The binder covers a largely helical face of the recombinase domain of tyrosine recombinase XerC 1 from Ralstonia nicotianae, together with a neighboring strand and nearby loops. Nonpolar side chains fill the middle of this surface, and arginines and lysines line its edge.

Target sequence: RLPKALSVEQAVALMEQLPGDDPEAVRDRAVNELFYSCGLRLSELVGLDLRHAQAGDYASASWLDLEAREVTVLGKGNKRRTVPVGSKAAEALAAWLAVRPQLAQPDAAPEDAHALFLSARGKRLAQRQIQTRMKRNAIAAGVPADVHPHVLRHSFATHMLQSSGDLRAVQELLGHASIASTQVYTSLDFQHLAKIYD

The starting design, an 89-residue minibinder with three helices: QSSEALLAALSFILQRLDHHEDSEESMRMWDLIVDILQIMRGGDSEEAREEIARLAAKLIRLYRRVFLGEEDDDDDEEEEEERRRRRRR

Backbone model:
């Protein structure tokens, strides 16, 4: 039975041992780093634009702001959220942006021209292409072959939470599941989470 | 502290999920945990706190059903009705 999440060592191996420095390898590293750093859904990642664009009939759904080290993602209910990008992912994205022009096509449709990640043909990278390449790259890195984008998403959650937890509070919270006490949610410690992120 | 309690609950549920067989409900719990953590990292606002509370309630309800064997008769119907309302034109 394969693990639901990768160890930190396995995640690093997947991201740092990709073969070659060709543009697709640089892209694939940035894709994996972004999944791991931000916990994005596959559909959310493919929807990311280089920047917020609004021109004519085109409007970005989601976008990167690399200077701010953030992604803004359109989620459920047409609500956007902004998620910070970690330093390793930001480095990988910068490397990808440096080589992305090699795959860009001058006559691309707006949805392809604005896309953060491009296929070898200069089109917005498709979900199936990411899944296929991730399996191939995991084999090359010696990580279990059944790596999917949701495994990296789960690894984000697992590694984020490894440094937390007074389990004594868990039984009281779960025993009061009728509202999950509003008091619990109004006292969130975002500064503690910022430390976990770094 | 309340934020510590939520993080501990997320960690506890996640550890249970890591050893649980895959199902639609277990994958939904994984998604809820990730969504909550993403919102917590995105900054503190009234909208963030409200969304976290909503997602945590859903997560706890799923946890009780999957791991404690409890039935969710009326609450599941209310959530399905709310989802339909969000999707109507």

Every structure and every effect on binding described here is computed, and none is measured. At the outset, the binder's first two helices lay L10, L14, V34 and L37 against the target's F156 to L161 stretch, while acidic binder residues pair with the basic edge. Replacements always refer to the binder. Each variant is built on and compared with the working design, the best one so far.

The first variant, L14F, changes a helix 1 leucine that rests on the target's A157, T158 and L161. The calculation disfavors it. The phenylalanine keeps these partners and reaches target H154, but the pose shifts, with binder M27 losing H154 and binder V34 losing target G39. The ring probably crowds helix 2 out of its seat.

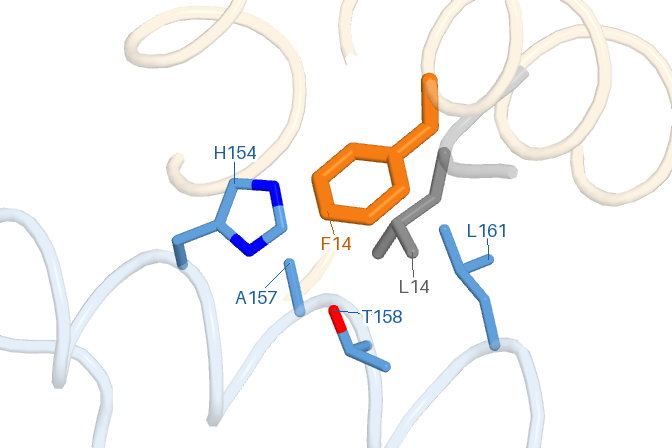
L14F beside target H154, A157, T158 and L161, with the old side chain in gray, the new one in orange and target residues in blue. In every panel, a dashed line is a polar contact in that particular model; a bond that most other predictions lack is treated as absent in the text.

Q38H replaces a helix 2 glutamine that hydrogen-bonds to the target's R81 and the backbone of its C38 and G39, and lies against its V83 and F156. The result is a large predicted loss. No reliable pose emerges, and a plausible reason is that a shorter, stiffer histidine cannot reproduce the bonding of the glutamine amide.

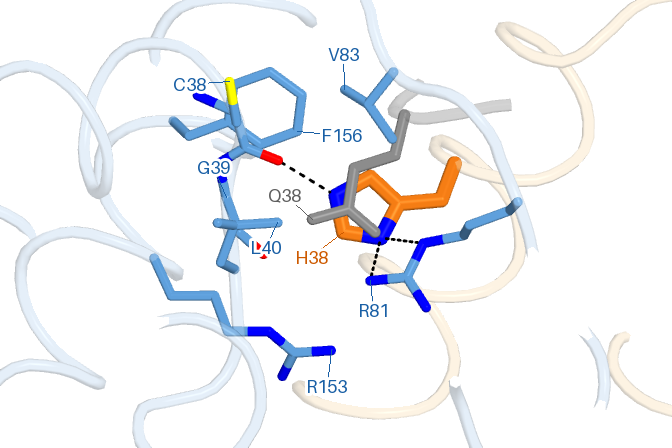
Q38H among target C38, G39, R81, V83 and F156.

E21H+V34F alters a loop glutamate salt-bridged to target R1 and a helix 2 valine nestled against target G39, R153 and F156. The pair is expected to hurt badly, and the complex cannot be modelled with confidence. A phenyl ring may not fit the valine's space, though the removed charge could also matter.

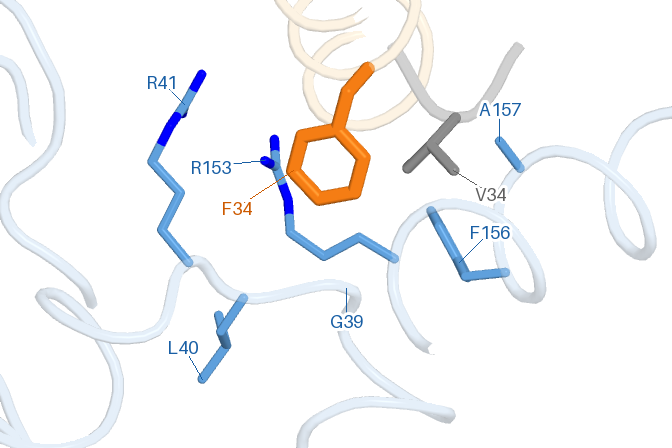
V34F near target G39, R153 and F156.

In R41L+I60G, the binder's helix 2 arginine starts out hydrogen-bonded to the backbone of target S37 and P84 and lying along target P84, F156 and M160. The helix 3 isoleucine only grazes target Y185. This variant is a predicted gain and becomes the working design. The pose shifts, the leucine keeps the nonpolar contacts without the hydrogen bonds, and the glycine sits loosely by target S187 and L188. Leucine may suit this greasy patch better than a charged group, or glycine may let helix 3 settle differently; the two effects are not separated.

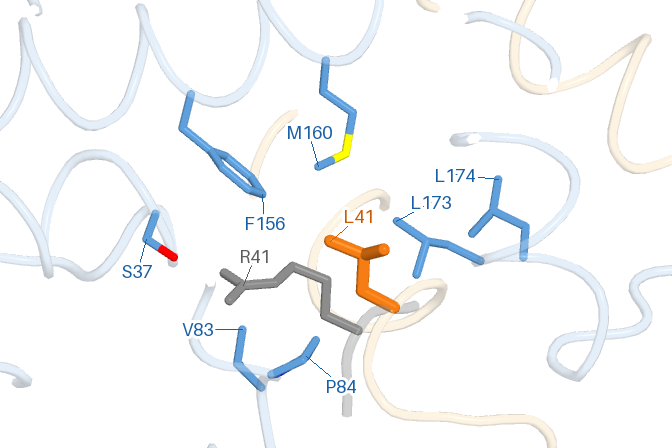
R41L with target S37, P84, F156 and M160.

H20E+D35Y changes a loop histidine that makes a backbone hydrogen bond to target K4 and a helix 2 aspartate paired with target R41 and R153. The calculation strongly disfavors it and finds no dependable placement for the binder. Taking an acid away from those arginines is the likelier cause, since a backbone bond can survive a change of side chain, but neither replacement is tested alone.

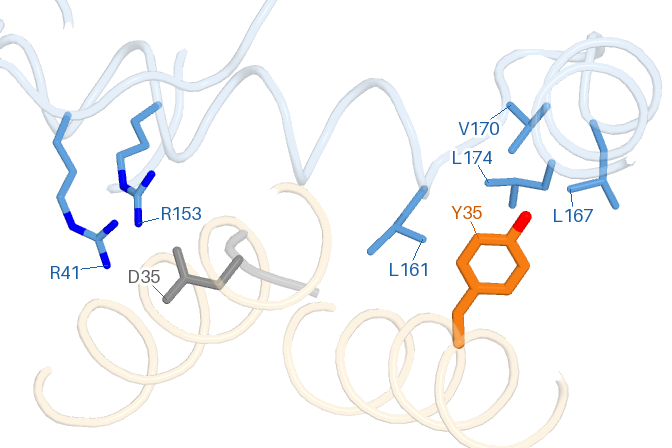
D35Y, with the variant laid onto the earlier design's pose, shown with target R41, R153, L161 and L174.

L14W+F67Y involves the leucine now resting on target A157 and T158, and a helix 3 phenylalanine with a backbone hydrogen bond to target Y197. The combination is expected to hurt. Tryptophan adds contact with target H154 and L161 and a hydrogen bond to T158, while the tyrosine has no stable partner. The pose moves, pulling binder L10 off target L161 and binder M27 off H154. The resemblance to L14F suggests that a ring at position 14 displaces its neighbors.

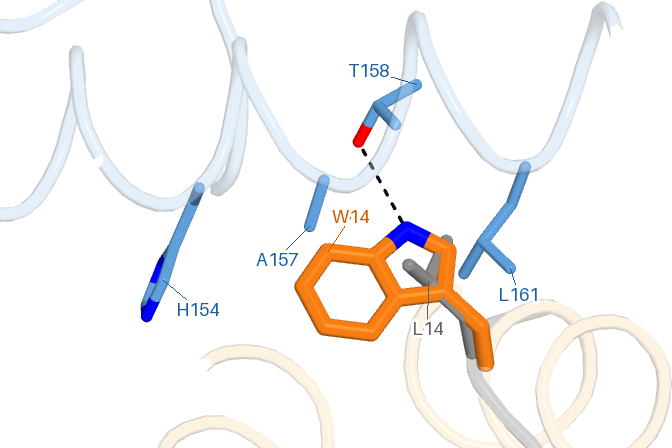
L14W against target H154, A157, T158 and L161.

L37M swaps a helix 2 leucine seated among target F156, A157, M160 and L161. The predicted loss is large. Methionine touches the same residues; elsewhere, binder L10 leaves target L161 and binder F12 meets target L193. These contacts hardly explain the size of the effect, though branched leucine may fill the site more snugly than a flexible chain.

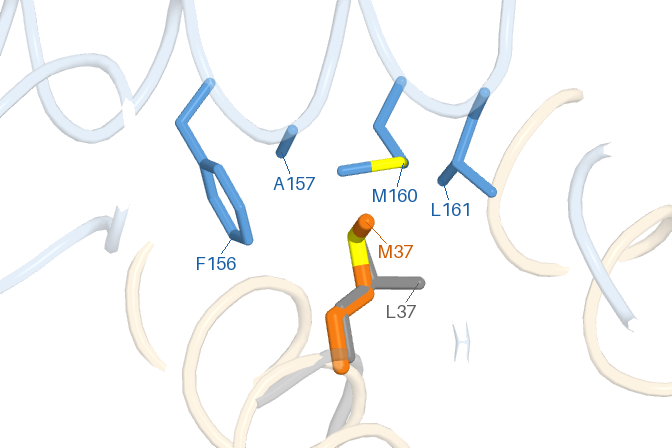
L37M amid target F156, A157, M160 and L161.

I13V trims a helix 1 isoleucine that only brushes target L188. The calculation is essentially indifferent, so the working design stays. Valine packs against target F190, apparently a fair exchange for the marginal contact it gives up.

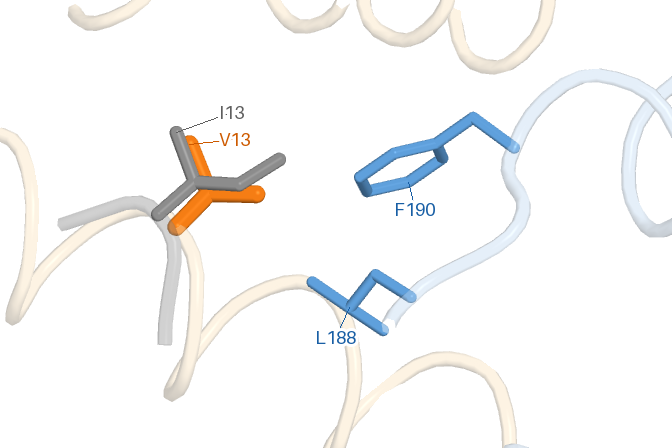
I13V near target L188 and F190.

D18Q replaces a helix 1 aspartate in faint contact with target K4. It is expected to help and is carried forward. The glutamine lightly touches target K4 and T158, and binder I52 gains packing on target V184. Such light contacts explain little, but the longer, neutral side chain may reach the threonine more easily, and glutamine generally suits a helix better than aspartate.

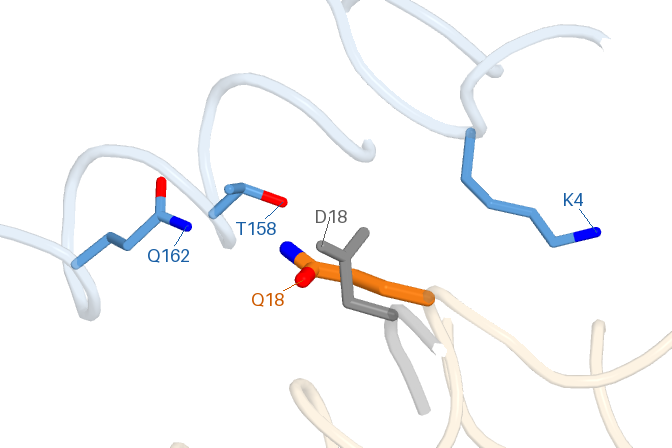
D18Q with target K4, T158 and Q162.

L6M+L68E changes a helix 1 leucine lying on target V184 and a helix 3 leucine with no lasting target contact. The prediction hardly moves, and neither replacement is kept. Neither new side chain holds a steady contact, which suggests that the leucine's packing on V184 contributes little.

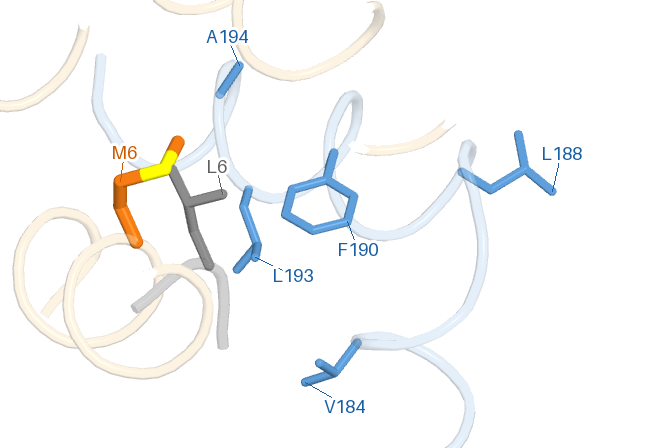
L6M near target V184, L188 and F190.

E4Y+I39Y replaces a helix 1 glutamate that skims target Q171 and a helix 2 isoleucine without a regular target partner. The calculation favors this variant, which becomes the working design. Binder Y4 packs on target L167 and R168, and binder Y39 on target R81. Binder S11 also gains a backbone hydrogen bond to target Q162, while binder I52 leaves target V184. Tyrosine rings lie well along arginine side chains, so either or both may help by covering previously unused surface.

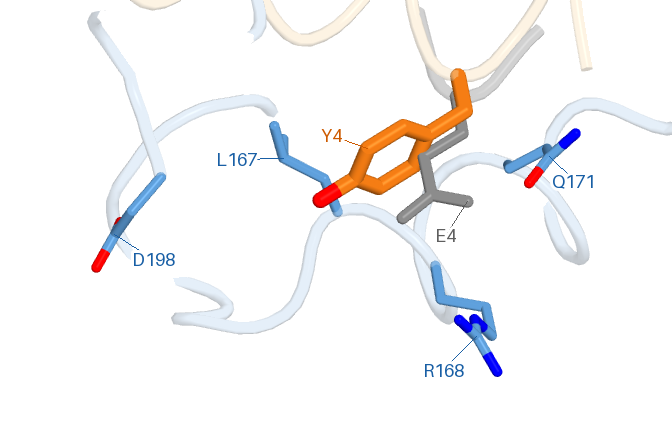
E4Y with target L167, R168, Q171 and D198.

Q1S+S2A alters the binder's N-terminus, where Q1 lightly touches target Q171, S178 and Y185, and S2 packs on target I179 and hydrogen-bonds to its backbone. No real change is predicted, and the working design stands. The new serine bonds to target Q171, the alanine meets target Y185, and binder R49 reaches target S178. One set of peripheral contacts seems to substitute for another.

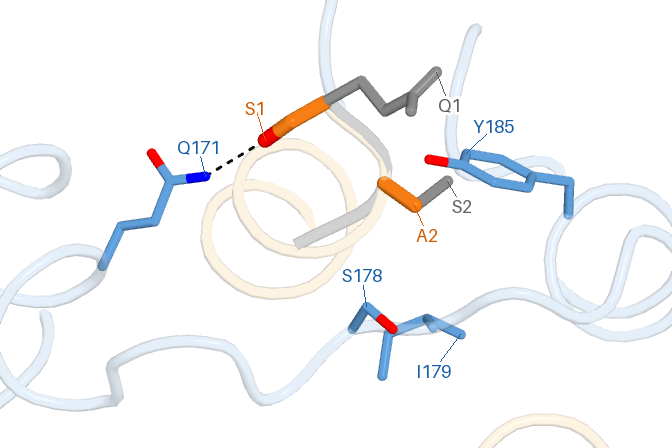
Q1S and S2A near target Q171, S178, I179 and Y185.

E51S+I52M changes adjacent helix 3 residues, a glutamate that packs and forms a salt bridge with target K79 and an isoleucine resting on target I179. This is a predicted loss. Serine scarcely reaches K79, and methionine only grazes target S178. Both the ion pair and the nonpolar packing are gone, and either could be responsible.

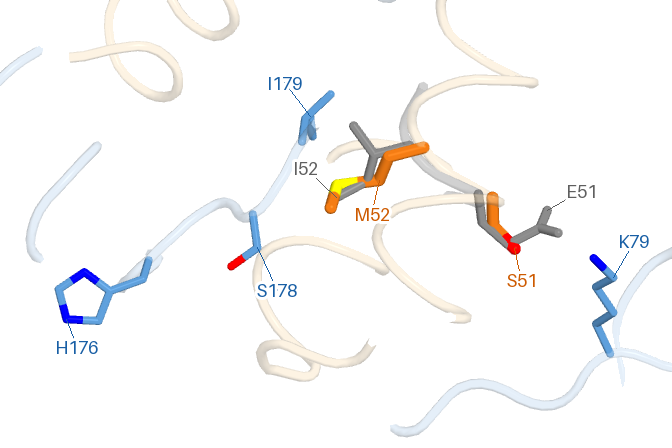
E51S and I52M with target K79, S178 and I179.

W30Y+G60D replaces a helix 2 tryptophan lying against target K4 and H154, and the glycine loosely adjoining target S187 and L188. The pair is disfavored by the calculation. Tyrosine retains the tryptophan's partners, aspartate hydrogen-bonds to S187, and binder Y4 gains target A194 and D198. However, binder F12 loses target I196 and binder L59 loses target L188. The lost nonpolar packing, or the smaller ring at position 30, may outweigh the additions.

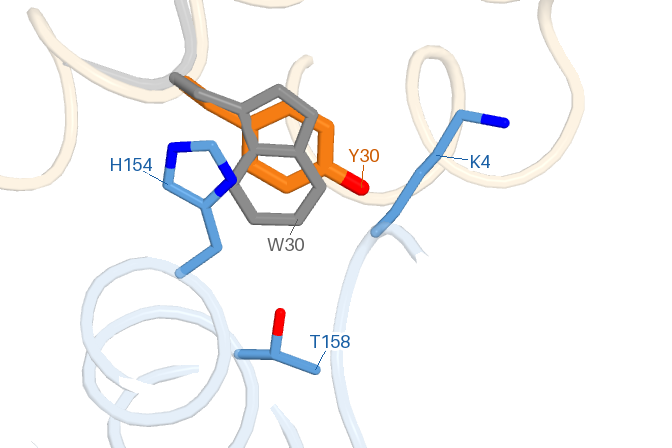
W30Y beside target K4, H154 and T158.

L7I+A53Y changes a helix 1 leucine surrounded by target L161, V170, Q171 and L174, and a helix 3 alanine just touching target S181 and V184. The predicted effect is about neutral, so it is not adopted. Isoleucine loses L161, while tyrosine packs on target I179 and Q183 and bonds to the backbone of target A180. Binder D44 and R49 also pick up target S178, and binder A57 meets target S187. Gains at the edge may offset a looser fit at position 7, or both may matter little.

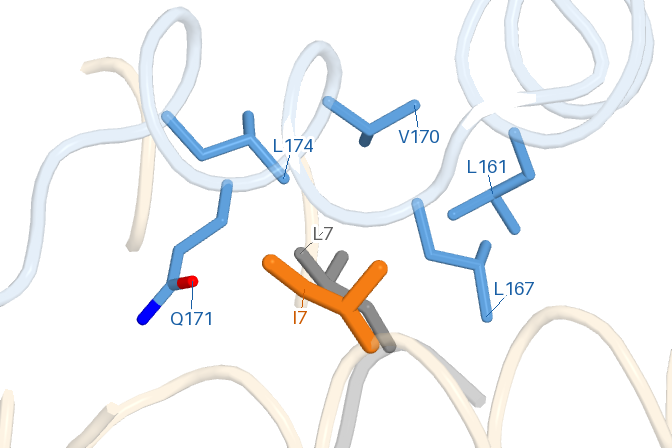
L7I among target L161, V170, Q171 and L174.

A5L+W30Y enlarges a helix 1 alanine that sits on target F190 and again replaces the tryptophan against target K4 and H154. It is expected to hurt. Leucine adds target Y185 to its contact with F190, and tyrosine keeps K4 and H154. No lost partner accounts for the result, but W30Y is common to both of these predicted losses, hinting that the larger indole covers the site better.

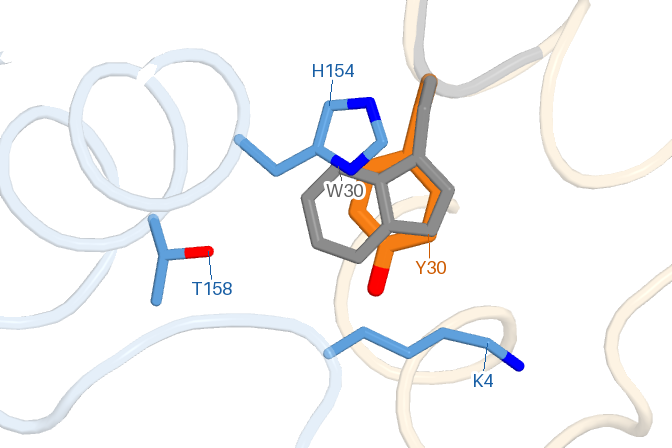
W30Y with target K4, H154 and T158.

E21D shortens a loop glutamate that now only brushes target K4. The calculation shows no appreciable difference, and the working design is retained. Aspartate keeps the charge and the same faint contact, so side-chain length seems unimportant here.

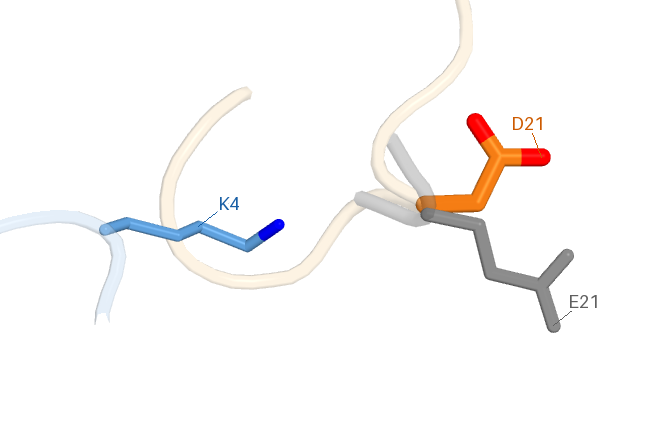
E21D next to target K4.

W30M+A53F replaces the tryptophan on target K4 and H154 and the alanine at the fringe of target S181 and V184. The outcome is a predicted loss. Phenylalanine packs on S181 and V184, but methionine holds only H154. Binder D31 and V34 gain contact with that histidine, while binder Q38 comes off target F156. Losing the indole is again a plausible cause, although position 30 is never changed alone.

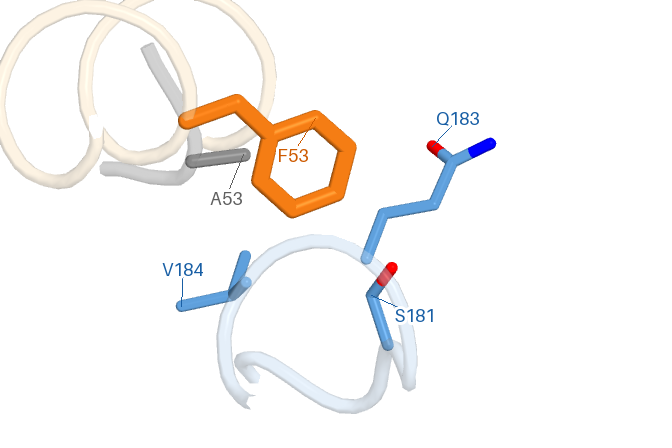
A53F near target S181, Q183 and V184.

The best design overall carries E4Y+D18Q+I39Y+R41L+I60G. The calculation favors it over the starting design by a wide margin and models its interface with confidence.

Final sequence: QSSYALLAALSFILQRLQHHEDSEESMRMWDLIVDILQYMLGGDSEEAREEIARLAAKLGRLYRRVFLGEEDDDDDEEEEEERRRRRRR

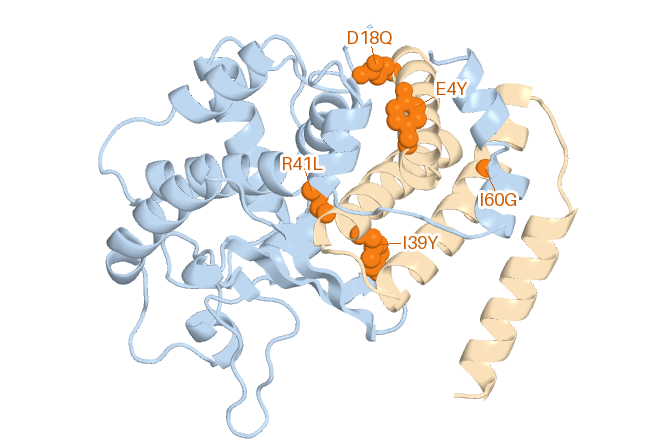
The whole final complex, with the target in pale blue, the binder in pale orange and side chains that differ from the start as orange spheres.

The predictions favor a binder with closely fitted aliphatic side chains on the target's F156 to L161 stretch. That means leucine at binder positions 14 and 37, and probably valine at 34 and leucine at 41. Beside this core, they favor glutamine at 38 to bond with the target's R81 and the backbone of its C38 and G39, and probably tryptophan at 30 to cover its K4 and H154. The target's basic edge is matched by binder acids: D22 to K4, D31 to R153, D35 to R41 and R153, and E51 to K79.

The predicted gains include changes at lightly engaged positions. Binder Q18 is favored on its own and hydrogen-bonds to target T158 in the final model, while tyrosines at 4 and 39, tested only together, lie along target arginines. Binder L7, F12, I52, L59 and Y63 extend the nonpolar contact over the target's C-terminal portion, and positions 1, 2, 6, 13 and 21 appear tolerant of modest changes.

The calculations argue against aromatic rings at binder position 14, methionine at 37 and histidine at 38. Less firmly, because the evidence comes from paired replacements, they argue against a bulky residue at 34, a smaller one at 30, and removing the acids at 35 and 51. Extra contacts alone are a poor guide, since several disfavored variants gain new ones while disturbing those already in place.